Engineer: Which surface does the binder cover? The target is a bacterial DUF3224 domain-containing protein: MHHAHGTFTVEMKPAAASPAEGLTTFTMQKKFEGDLTGTGQGEMISAGDYKAGAAGYVAIETVTGTLDGRQGSFALAQLATVDASGPRMQVIVVPGSGTGALKGIGGTFTISIEHGQHFYQLDYTLPE

The starting design is a 64-residue minibinder: MSEEEEEKLDEALEIAQERFGEIEGYKDQPEEFNKFIENDLNELREEYGLSEEGYEIVFYSLLV

Backbone model:
């Protein structure tokens, strides 16, 4: 098991169309720094009423760059909910999504906001 | 969204991220998270005149 740390920035913009009533879609662009350097591009779909503290979203994105010296790409899938108990998030490496030197990558990704920055920890495995 | 609206959104987001980052262990402090949503984010929305779309972007940008 390997552990990578760093920061990222995110820009979100509304997508051109909502796929259905009650759903809102956004595009995401991320820039990763630290042990993972590169860019992410994806989309997020949300539902519910975040102002009332009851909402959820899913997101999927492709990350392209260098992880601990290995060049390639992989995808991340995120599921999150917000309710009276606050936010809960789960982010995983999409199985089979690795390319280049990252082929076969798997793992989990953790996000936290501290001092105005998005911090990440990627706990990952590679074949052999 | 106009260039002026994007600029206001960027300013509000930067402040929101700083204030949210001051909540230590926000994932384990639902009351502090809820107070931030009710007070800080709503205050920023009004101060910067954010649209509903802009406000939603600020909220989710703190998480994704």
């Amino acid at each position: 098991m390997h552990h990578a740390h760093g920061t990222f920035t995110v820009e979100m913009k509304p997508a051109a169309a909502s796929p259905a009533e009650g759903l809102t879609t956004f595009t995401m662009q991320k820039k990763f720094e630290g042990d993972l350097t590169g860019t992410g591009q994806g989309e997020m779909i949300s539902a519910g009423d975040y102002k009332a503290g009851a909402a959820g979203y899913v997101a999927i994105e492709t990350v392209t760059g260098t992880l601990d010296g290995r060049q390639g790409s992989f995808a991340l899938a995120q599921l999150a909910t917000v309710d009276a108990s606050g936010p809960r998030m789960q982010v995983i490496v999409v199985p089979g999504s690795g390319t280049g030197a990252l082929k076969g990558i798997g793992g989990t990704f953790t996000i936290s906001i501290e001092h105005g920055q998005h911090f990440y920890q990627l706990d990952y495995t590679l074949p052999e | 969204m106009s260039e002026e609206e994007e600029e206001k959104l960027d300013e509000a987001l930067e402040i929101a991220q700083e204030r949210f980052g001051e909540i230590e262990g926000y994932k384990d402090q639902p009351e502090e998270f809820n107070k931030f949503i009710e007070n800080d984010l709503n205050e920023l929305r009004e101060e910067y005149g954010l649209s509903e779309e802009g406000y939603e972007i600020v909220f989710y940008s703190l998480l994704v």

Analyst: It covers a face built mostly of strands, including the target's M12, F26, M44 and Y57, along with nearby loops and helical Y50 and K51. Every structure and outcome here is computed, not measured. Swaps are made in the binder and judged against the reference, the best design so far.

Engineer: What do Q17Y, F33M and L62W do in the first trial?

Analyst: The variant ranks lower. Originally, Q17 meets target G116, F33 rests on target V82 and P87, and L62 grazes target I113 and H118. The variant cannot be placed reliably, so the cause stays open.

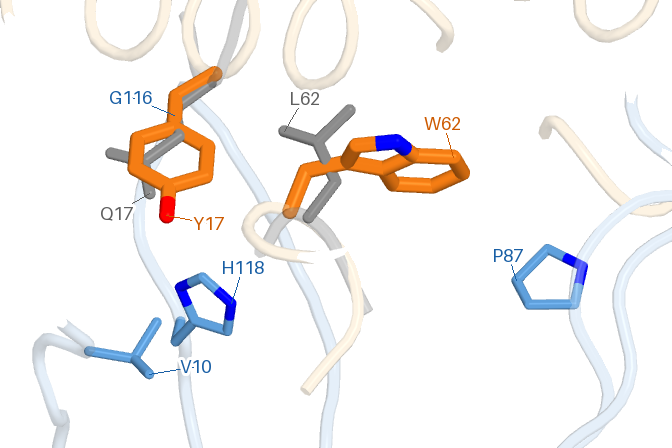
Q17Y and L62W near target V10, P87, G116 and H118, with old side chains gray, new ones orange and target residues blue. Throughout, dashed lines are the polar contacts of just the one model drawn; the text counts only contacts that most of the models share.

Engineer: And L63D with V64F, at the binder's tail?

Analyst: They come out behind in the prediction. L63 lies against target Y57 and P87, and V64 against target M12, M28 and Y57. The new arrangement is uncertain, but charge or extra bulk may suit this greasy patch poorly.

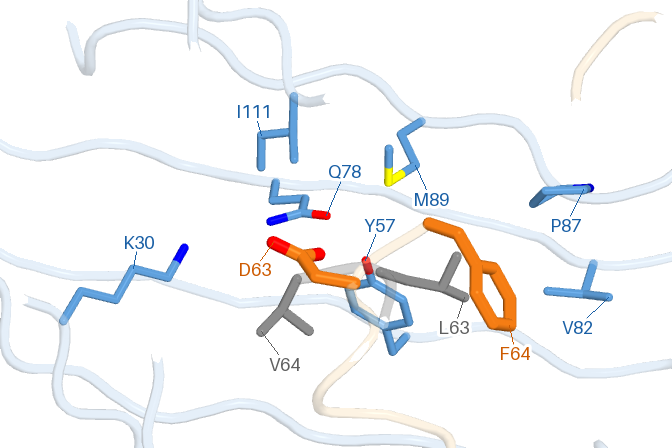
V64F and L63D overlaid on the reference pose, near target K30, Y57 and P87.

Engineer: What about F33L, I57L and F59W?

Analyst: These rank lower. In the reference's third helix, I57 touches target P14 and F26, and F59 touches target Y50 and V82. Without a dependable model of the new contacts, no single swap can be blamed.

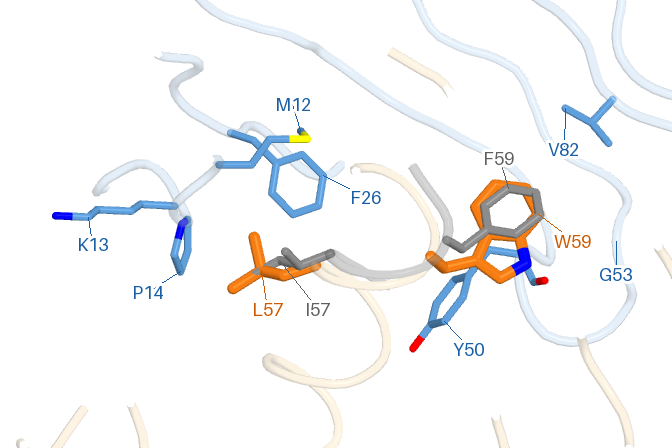
I57L and F59W near target P14, F26, Y50 and V82.

Engineer: How do Y26R, F33Y and L63Y fare?

Analyst: The ranking is about the same. R26 gives up target P87, Y33 hydrogen-bonds to target G53's backbone, and Y63 keeps leucine's partners while adding target V82. The starting design remains the reference.

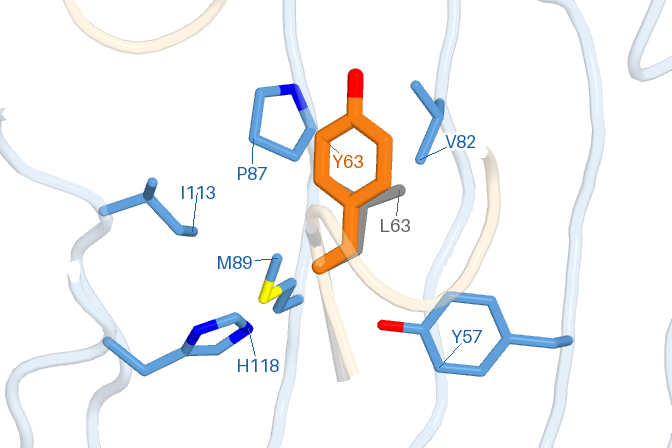
L63Y beside target Y57, V82 and P87.

Engineer: And E38K, E52D and Y55M?

Analyst: This trial ranks higher and becomes the reference. Where E52 only brushes target K51, D52 forms a salt bridge with it. M55 retains little of tyrosine's contact with target Y50 and K51, but binder I37 and L41 now meet Y50. K38 just reaches target K51. The charge pairing may help, though no swap is isolated.

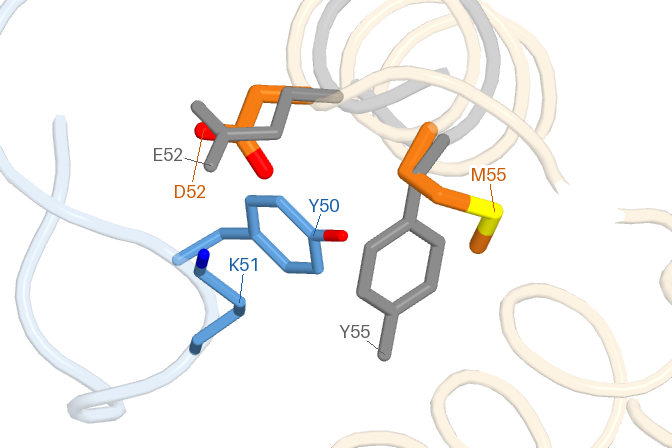
E52D and Y55M beside target Y50 and K51.

Engineer: With those carried forward, what of K27Q, E53L and M55L?

Analyst: Predicted affinity hardly changes. Loop residue 27 loses its hydrogen bond to target I111's backbone, while L53 adds target F26 and L55 settles against target Y50. Gains and losses may cancel.

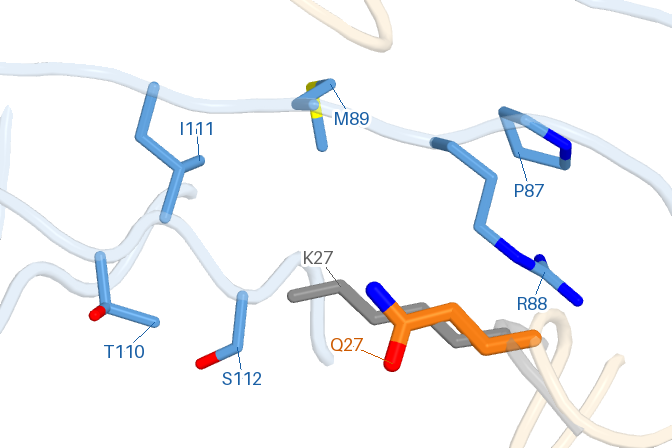
K27Q near target P87, R88 and I111.

Engineer: What happens with F33N, E53Y and F59W?

Analyst: They rank about level with the reference. N33 trades nonpolar contacts for a hydrogen bond to target A84's backbone. Y53 bonds to the target backbone at A15 and T25, and W59 spreads onto target G53 through A55. Those additions bring no net advantage.

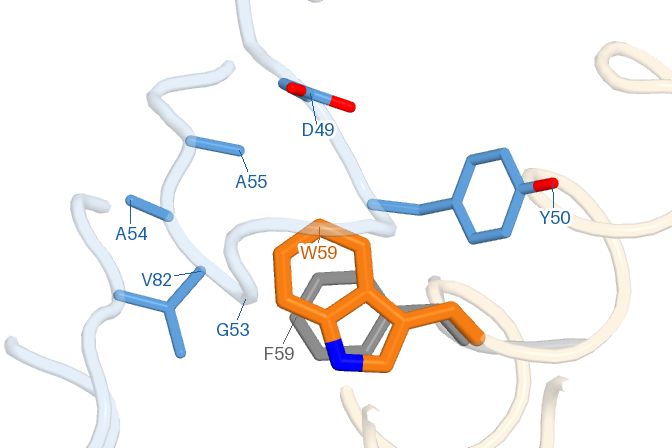
F59W near target Y50, G53, A54, A55 and V82.

Engineer: And F33Q, L62K and V64M?

Analyst: They come out far behind in the prediction. The reference has backbone hydrogen bonds from L62 to target H118 and from V64 to target K30, while the variant has no trustworthy placement. Making nonpolar positions polar, or lengthening residue 64, might spoil the fit.

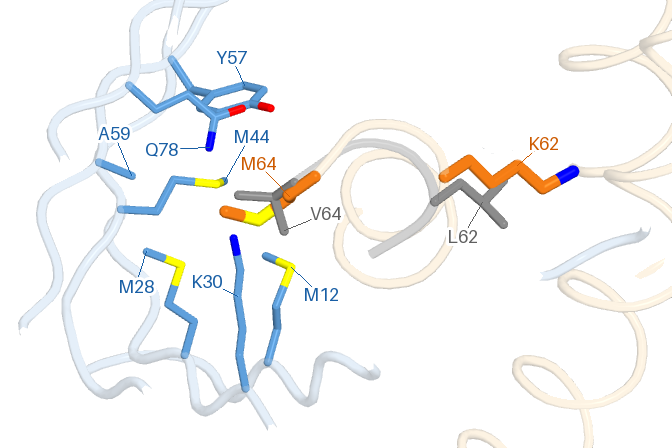
V64M and L62K with target M12, M28, K30 and Y57.

Engineer: How about F33Y, M55H and L62P?

Analyst: That combination is expected to reduce affinity. Y33 keeps target V82 and P87, and H55 meets target Y50 and K51, but P62 loses the backbone bond to target H118. Proline lacks an amide hydrogen and may distort the third helix.

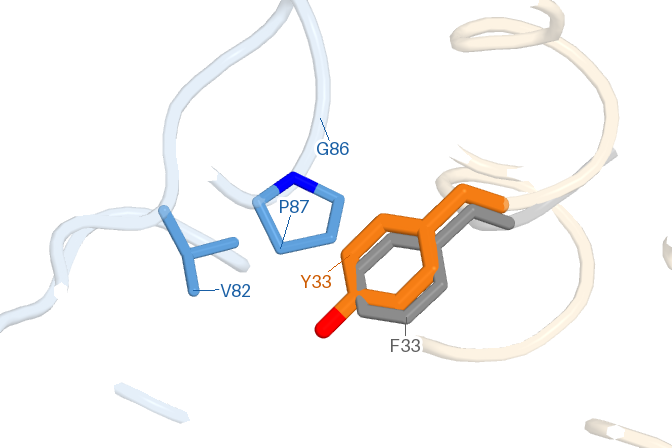
F33Y beside target V82, G86 and P87.

Engineer: What do F20Y and Y60R give?

Analyst: A far lower rank. Residue 20 still touches target I113. R60 hydrogen-bonds to target S46 but loses target Y57, and puts a charge among target M12, F26 and M44. Burying charge there is the likelier cost, although the swaps come together.

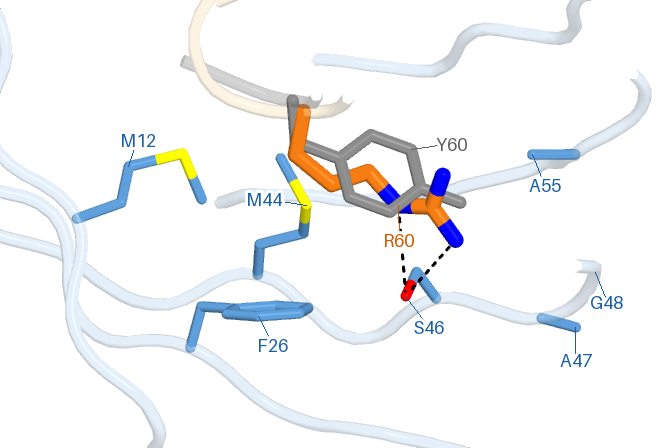
Y60R among target M12, F26, M44 and S46.

Engineer: And Q17A with F20W, in the first helix?

Analyst: The pair ranks lower. A17 sits against target G116, which glutamine only skims, and W20 adds target P87 to I113. Meanwhile, binder Y26 loses target I113 and binder K27 loses its bond to target I111. The larger ring may displace that loop, but similar losses are tolerated in the F33N trial, so the explanation is incomplete.

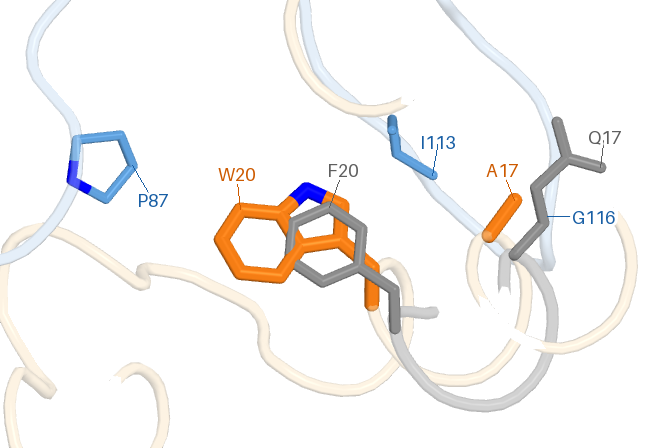
F20W and Q17A near target P87, I113 and G116.

Engineer: What about K27Q and D52E?

Analyst: The prediction is essentially unchanged. E52 preserves the salt bridge to target K51, and Q27 drops the bond to target I111. Either acid seems to serve here, and that hydrogen bond looks dispensable.

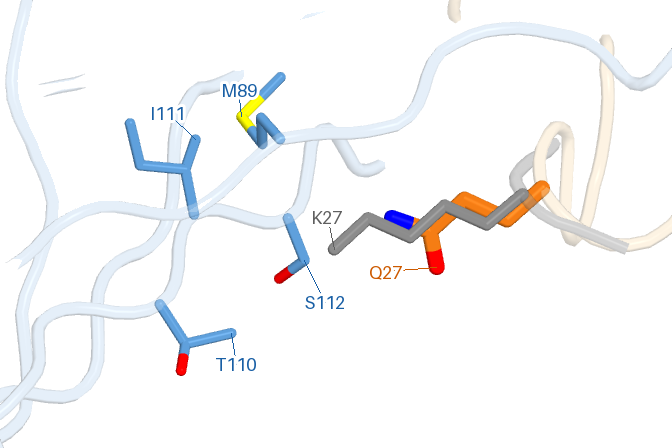
K27Q near target T110, I111 and S112.

Engineer: How do Q17L and F20L fare?

Analyst: They come out far ahead in the prediction, and both join the reference. L17 nestles against target I113, G116 and H118, replacing glutamine's faint contact, while L20 keeps target I113. Binder Y26 gains a hydrogen bond to that isoleucine's backbone, and binder V64 reaches target M44. Leucines favor helices and plausibly fit snugly around the nonpolar isoleucine, but neither earns the credit alone.

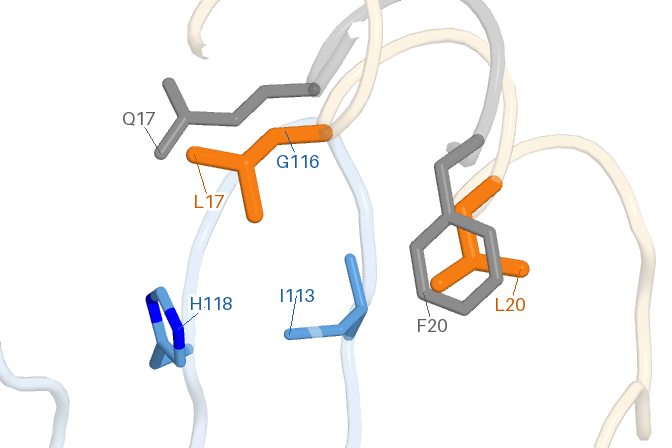
Q17L and F20L beside target I113, G116 and H118.

Engineer: From there, what of L17V, E18K and F33V?

Analyst: They are expected to reduce affinity sharply. V17 gains target Q117 but loses I113, V33 loses target V82, and residue 18 still only grazes target G116. Valine's shorter reach and weaker helix preference could both matter.

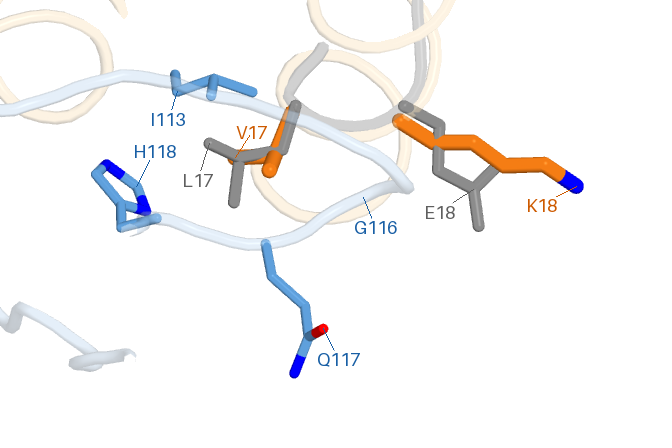
L17V and E18K near target I113, G116, Q117 and H118.

Engineer: And E18Y with I57V?

Analyst: The rank holds roughly steady. Y18 makes fuller contact, at target H115 and G116, and V57 keeps target M12, P14 and F26. A slightly smaller nonpolar side chain appears tolerable there.

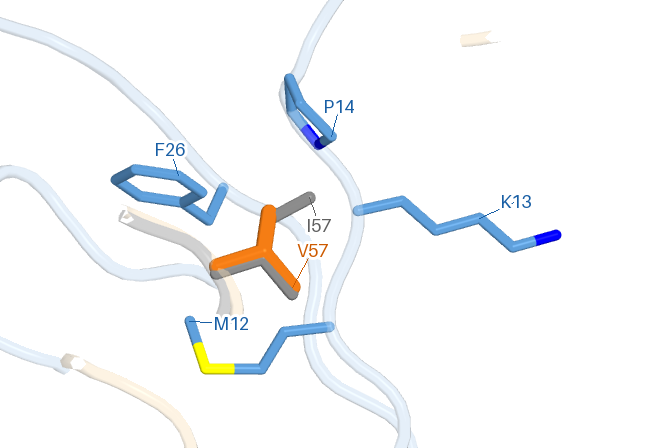
I57V beside target M12, P14 and F26.

Engineer: What do L13F, K27Q and N34Q do?

Analyst: They come out about even. F13 makes light new contact with target V10 and H118, and Q27 keeps the bond to target I111 this time. Residue 34's bonds to the target backbone shift from D83 and A84 to G53 and D83, apparently a fair exchange.

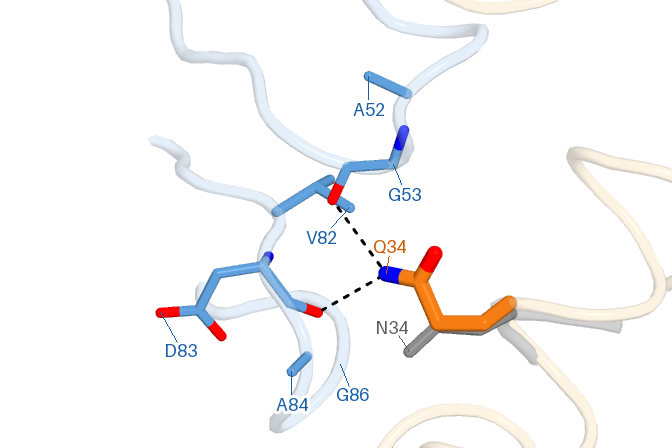
N34Q near target G53, D83 and A84.

Engineer: Which design is best overall?

Analyst: The one carrying Q17L, F20L, E38K, E52D and Y55M, which ranks far higher than the start and has a confidently predicted interface: MSEEEEEKLDEALEIALERLGEIEGYKDQPEEFNKFIKNDLNELREEYGLSDEGMEIVFYSLLV

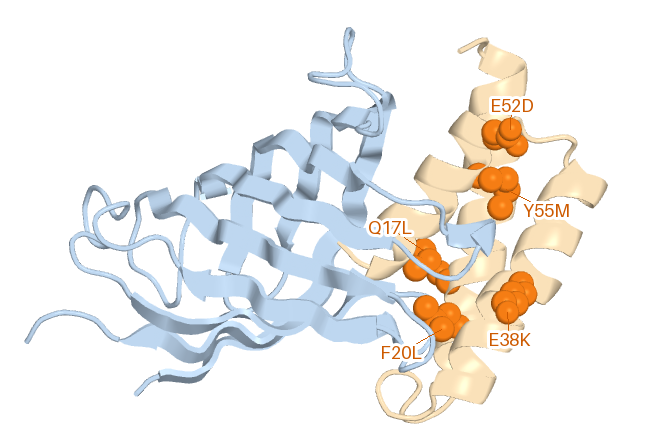
The whole final complex, with the target pale blue, the binder pale orange and side chains changed from the start as orange spheres.

Engineer: So what does this target want from a binder?

Analyst: The predictions favor leucines at binder positions 17 and 20, around target I113. On the target's nonpolar strands, they favor keeping the binder's aromatic Y60 and aliphatic I57 and V64, with leucine or tyrosine at 63. Binder F33 and F59 cover target V82, though both can change in some combinations, and an acid at 52 pairs with target K51.

They disfavor designs with charge at binder positions 60, 62 or 63, proline at 62, larger side chains at 20 or 64, or valines at 17 and 33. Each warning is inferred from combined swaps, and extra contacts alone do not ensure a higher rank.